Variants of a minibinder against an ArsR-family regulator

The target is an ArsR-family DNA-binding transcriptional regulator from Paenibacillaceae.

Target sequence: MEYFEQCTNLFRTLGDPARQQIILLLGKHGPMNVKSITEHSHLSRPAISHHLKLLKQAEIVTIRQQGTEKYYALDAGSAMKLMKDLIAAFEKECPPEAAGGEEGAGQPCEGGAAAER

Starting binder and first template: STSLERIEIMILDKMDDALIFIIIIAAFGPENKKKAKDEARMFLRALKHMKAKGYDAQDKIDKLEEFLKQ

Whether each swap helps or hurts binding is predicted from computation, as are the structures, and none of it is measured.

Adding the methionine 10 to lysine swap to the binder should make binding weaker. Met10, in the binder's first helix, lies against the target's Phe4, Cys7, Phe11 and Leu86, and the mutant cannot be placed reliably. A charged amine probably suits this greasy patch poorly.

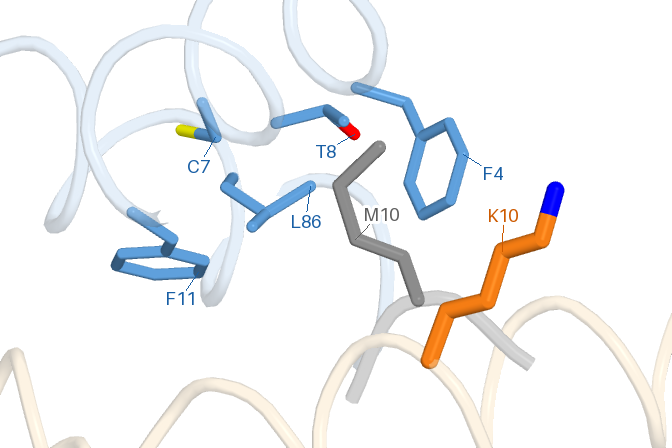
Methionine 10 to lysine, with the old side chain gray, the new one orange and target residues including Phe4, Phe11 and Leu86 blue. Here and below, any dashes link polar atoms that lie close in one sampled model; the text goes by what most predictions agree on, which may be fewer bonds.

For leucine 4 to tyrosine with alanine 46 to serine, the predicted verdict is strongly unfavorable. The binder's Leu4 and Ala46 meet target Phe90 from separate helices, and Leu4 also reaches target Glu93. The mutant has no dependable binding mode. Extra bulk or extra polarity near Phe90 could be responsible.

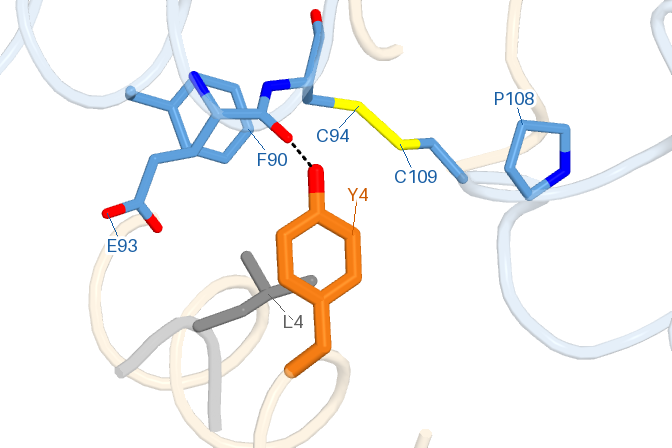
Leucine 4 to tyrosine, near target Phe90, Glu93 and Cys94.

With methionine 10 to serine, interaction with the target is expected to be strongly disfavored. No trustworthy complex emerges. Serine seems too short and polar to cover the target's Phe4, Phe11 and Leu86 as methionine does, which suggests that losing hydrophobic contact is costly even without adding a charge.

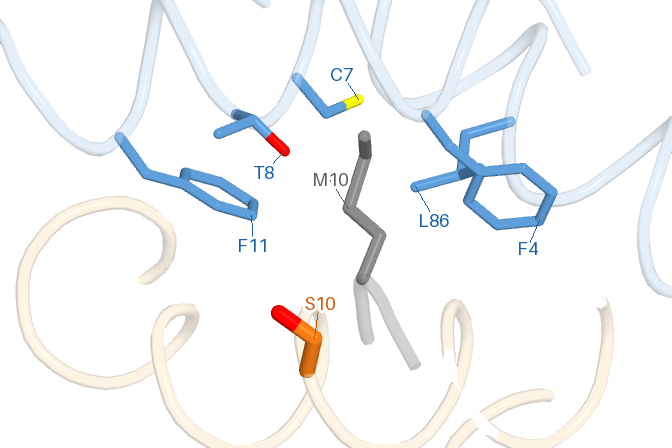
Methionine 10 to serine, among target Phe4, Cys7, Phe11 and Leu86.

With alanine 18 to lysine, computed binding comes out far weaker than for the template. Ala18, in the binder's first helix, sets its methyl group against target Phe11 and Met83. The mutant's placement is uncertain, but a long, charged chain plausibly fits badly in that nonpolar space.

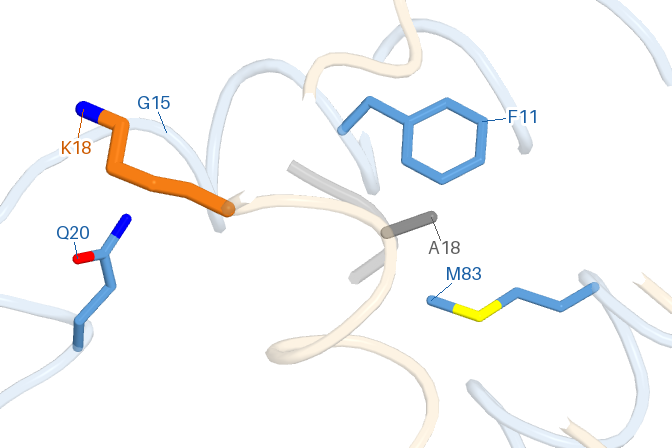
Alanine 18 to lysine, laid onto the template's pose, with target Phe11, Gly15, Gln20 and Met83.

With isoleucine 24 to glycine in place, modelled binding is far stronger than for the template. Binder Ile24 presses against target Gln20, Ile23 and Leu24, whereas glycine only grazes this area. Binder Asp17 gains a hydrogen bond to target Gln20 and contact with Leu14, and binder Ile20 reaches target Leu24, though the binder's Phe21 and Phe28 give up some contacts. Removing a branched side chain may let the first helix seat better, outweighing glycine's usual cost in a helix. This mutant becomes the template.

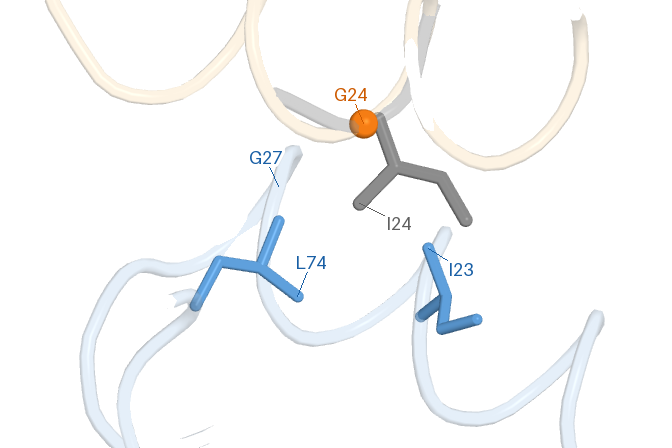
Isoleucine 24 to glycine, with the old binder laid onto the new pose beside target Ile23, Gly27 and Leu74.

Checked in silico, histidine 49 to lysine with lysine 53 to leucine looks like a large downgrade. Both sit in the binder's second helix. Lys49 keeps target Phe90 and Cys94 and hydrogen-bonds to the latter's backbone, but loses Cys109, which binder residue 53 still touches. Farther off, binder Phe28 leaves target Ala73 and Leu74. These modest changes do not explain so large a drop.

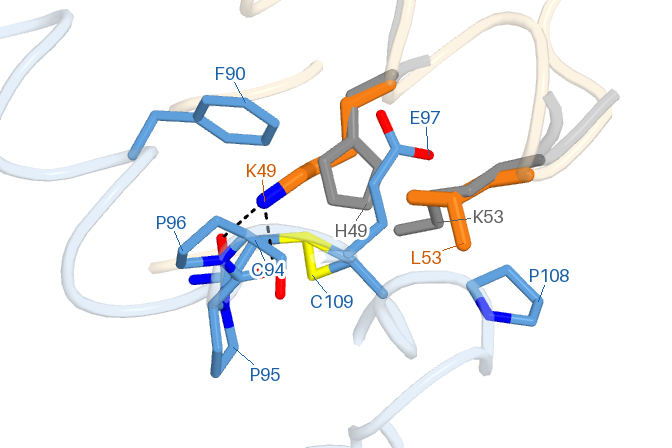
Histidine 49 to lysine and lysine 53 to leucine, near target Phe90, Cys94 and Cys109.

Adding the methionine 10 to arginine swap should make binding much weaker. In this template, binder Met10 touches target Thr8 as well as Phe4, Cys7, Phe11 and Leu86, while the mutant finds no convincing position. Arginine has ample length, so the likely fault, shared with lysine and serine, is polarity.

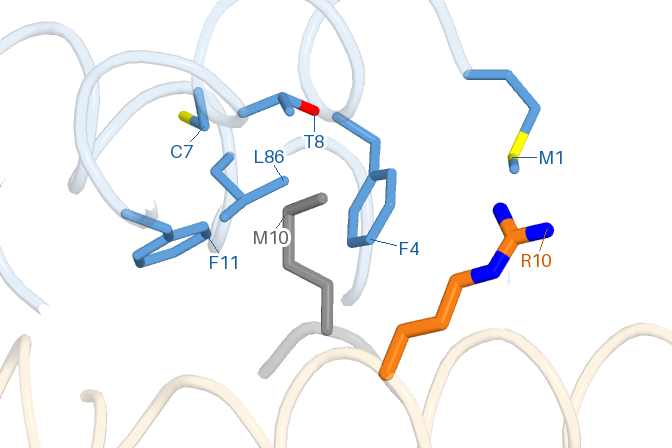
Methionine 10 to arginine, facing target Phe4, Cys7, Thr8, Phe11 and Leu86.

For arginine 6 to isoleucine with phenylalanine 21 to methionine, the computed verdict is strongly unfavorable. Binder residue 6 touches target Phe4 either way. Binder Phe21 nestles among target Leu14, Ile60, Ala79, Met80 and Met83. Methionine keeps only Ile60 of these, turning to the target's Ile23, Leu74 and Ala76 as the whole binder shifts. The ring may fix the helix's position, although neither swap is tested alone.

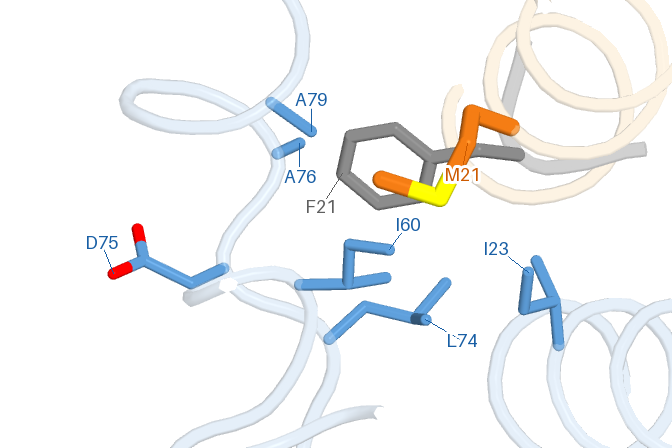
Phenylalanine 21 to methionine, with the old binder laid onto the new pose near target Ile23, Ile60, Leu74 and Ala76.

With phenylalanine 28 to serine and lysine 53 to arginine, interaction is predicted to be favored. Binder Phe28 rests on target Gly30, Pro31, Ala73 and Leu74, whereas serine merely brushes Gly27. Binder Arg53 keeps lysine's contact with target Cys109, adds a hydrogen bond to its backbone and reaches Cys94, while binder His49 lets go of Cys109. Arginine's reach may help and the ring may be dispensable, but the credit belongs to the pair. Both swaps enter the template.

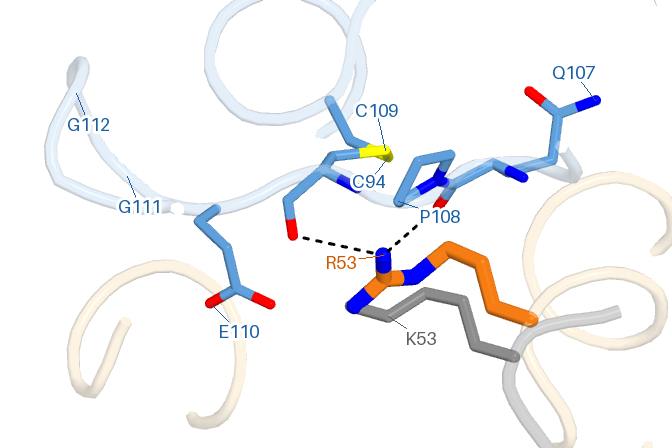
Lysine 53 to arginine, beside target Cys94 and the loop around Cys109.

With lysine 35 to arginine, predicted binding comes out about equal to the template, which is kept. Either side chain, on the binder's second helix, only skims target Ala76 and Met80. Exchanging similar charges at the rim presumably matters little.

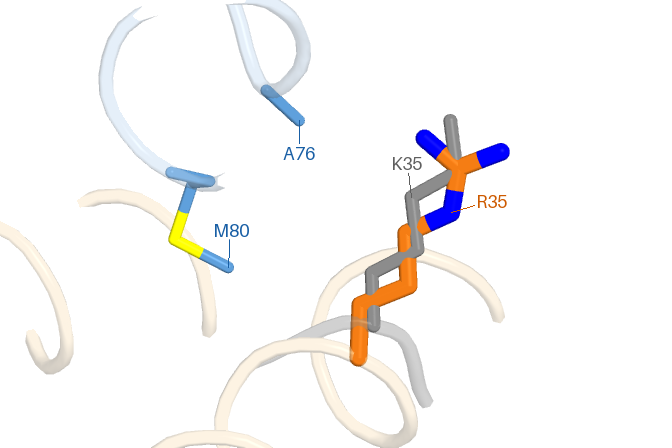
Lysine 35 to arginine, with target Ala76 and Met80.

With leucine 4 to tryptophan and glycine 24 to tryptophan in place, modelled binding is far weaker than for the template. Binder Leu4 lies against target Phe90, Glu93, Cys94 and Cys109, and binder Gly24 sits lightly by target Ile23 and Leu24. The mutant cannot be positioned with confidence. Crowding at binder position 24 would agree with glycine's advantage over isoleucine, but a large ring at position 4 may also hurt.

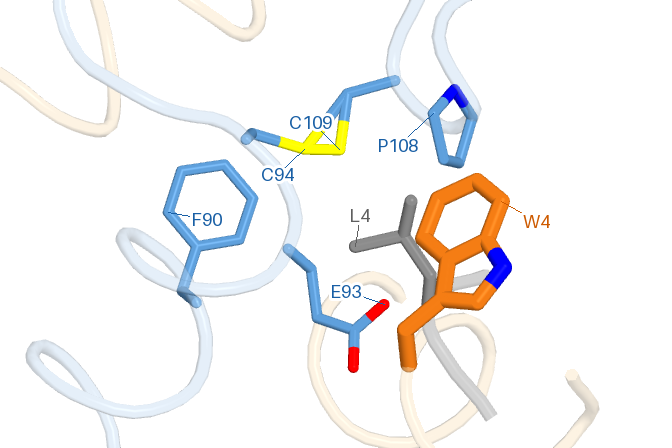
Leucine 4 to tryptophan, near target Phe90, Glu93, Cys94 and Cys109.

In silico, isoleucine 20 to histidine with histidine 49 to phenylalanine looks like a large downgrade. Binder residue 20 keeps target Gln20 but loses Leu24. Binder residue 49 keeps target Phe90 and trades Cys94 for Pro96, and binder Arg53 also loses Cys94. Poorer hydrophobic cover at the first site or a disturbed hold on the loop at the second could account for it.

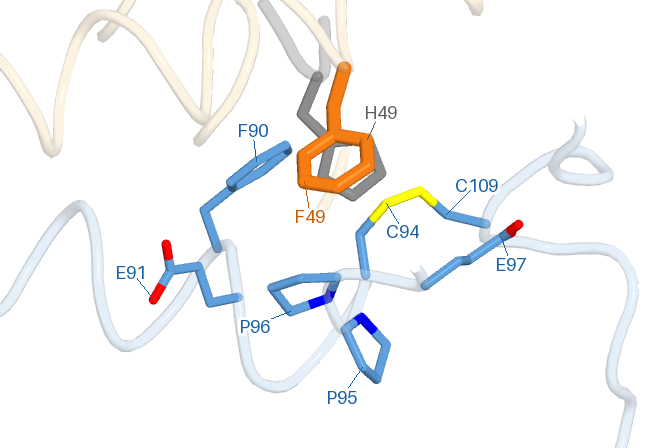
Histidine 49 to phenylalanine, near target Phe90, Cys94 and Pro96.

Adding the phenylalanine 21 to tyrosine swap should make binding much weaker. The ring keeps target Ile60 and Met80 and gains Ala76, but leaves Leu14, Ala79 and Met83. The binder moves, drawing its Arg6 and Met10 away from target Phe4. The pocket apparently has no good place for a hydroxyl. Together with the methionine mutant, this suggests a close fit to phenylalanine.

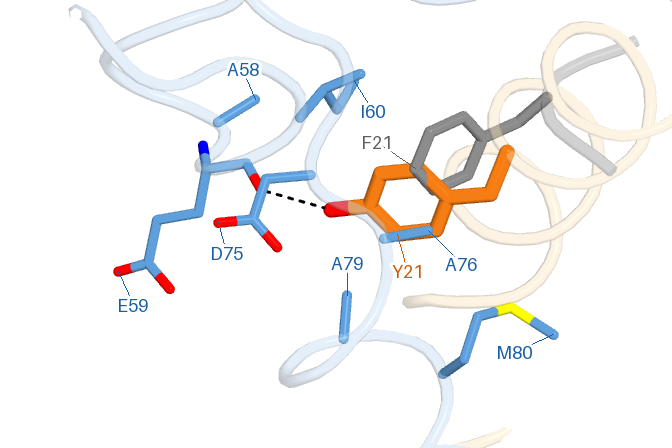
Phenylalanine 21 to tyrosine, among target Ile60, Ala76, Ala79 and Met80.

For isoleucine 23 to methionine with alanine 46 to glutamate, the predicted verdict is unfavorable. Binder residue 23 loosens its contact with target Leu24. Binder Glu46 still meets target Ile87 and Phe90, as alanine does, but brings a negative charge close to target Glu91. Repulsion is a plausible cause, though it cannot be separated from the other swap.

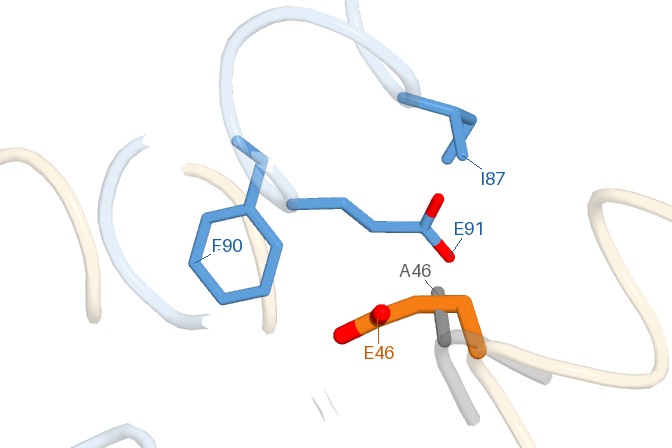
Alanine 46 to glutamate, beside target Ile87, Phe90 and Glu91.

With arginine 6 to phenylalanine and isoleucine 25 to tryptophan, interaction is expected to be strongly disfavored. Binder residue 6 adds target Cys7 to its contact with Phe4, while binder residue 25 keeps target Ala76 and Met80 but loses Leu74. The middle of the first helix gains contacts, yet binder Leu4 loses target Glu93 and Cys94, and binder Met10 loses target Phe4. The new rings may unsettle existing packing.

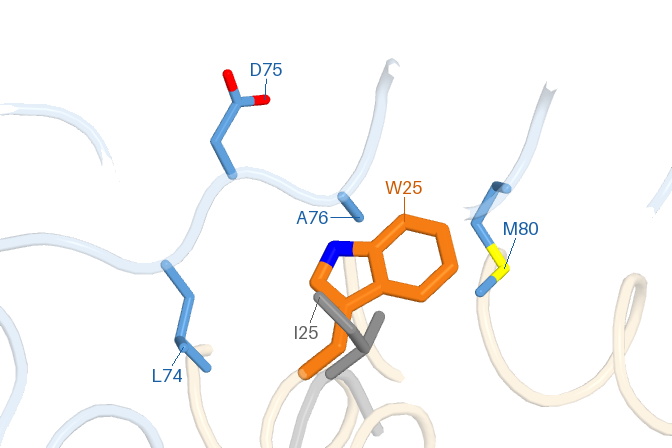
Isoleucine 25 to tryptophan, near target Leu74, Ala76 and Met80.

With isoleucine 7 to methionine, computed binding comes out about equal to the template. This first-helix position keeps target Ala89 and Phe90 and adds Phe4, Leu86 and Glu93, while binder Leu4 loses Glu93. The cost of ordering a flexible side chain may offset the wider contact. The swap is not carried forward.

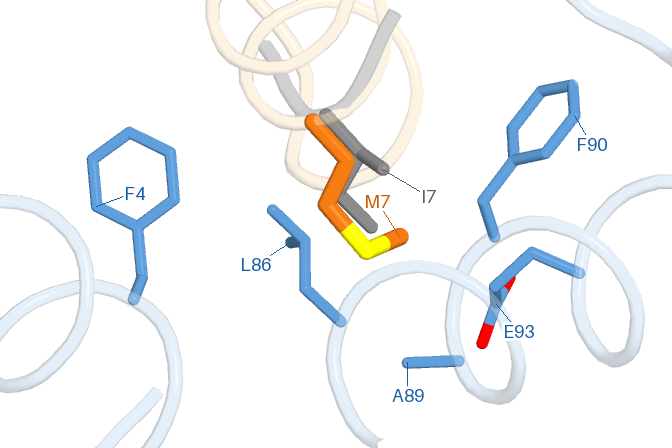
Isoleucine 7 to methionine, among target Phe4, Leu86, Ala89, Phe90 and Glu93.

The best design carries isoleucine 24 to glycine, phenylalanine 28 to serine and lysine 53 to arginine. It is predicted to bind far better than the start, with a confidently modelled interface.

Final sequence: STSLERIEIMILDKMDDALIFIIGIAASGPENKKKAKDEARMFLRALKHMKARGYDAQDKIDKLEEFLKQ

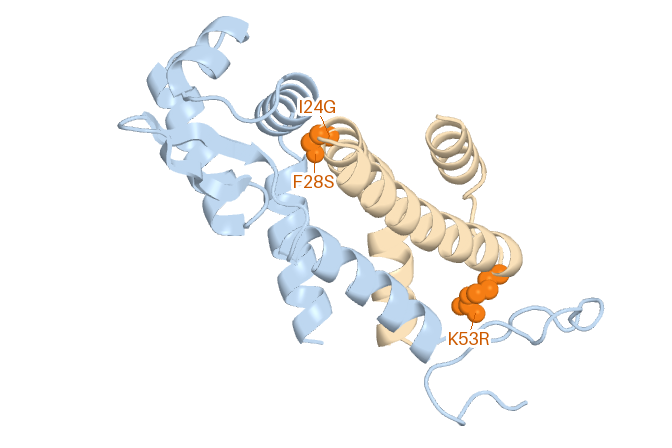
The final complex, with the target pale blue, the binder pale orange and side chains that differ from the start as orange spheres.

The predictions favor a largely hydrophobic binding face built from two helices. On the binder, Met10 covers the patch around target Phe4 and Phe11, and Phe21 fills the pocket lined by target Leu14, Ile60 and Met83. The binder's Leu4, Ile7, Ile11, Ala46, His49 and Met50 surround target Phe90, with methionine tolerated at position 7. Small residues are favored at binder positions 18 and 24, and with Gly24 the binder's Asp17 hydrogen-bonds to target Gln20. Binder Arg53 reaches the backbone of target Cys109, though its benefit is seen only alongside Ser28.

The predictions argue against polar or charged residues at binder position 10, lysine at 18, tyrosine at 21 and bulk at 24. Paired swaps suggest, less firmly, avoiding large rings at binder positions 4 and 25 and an acid near target Glu91. Overall, the models favor side chains that fit the available space and leave the first helix well seated over ones that simply touch more of the target.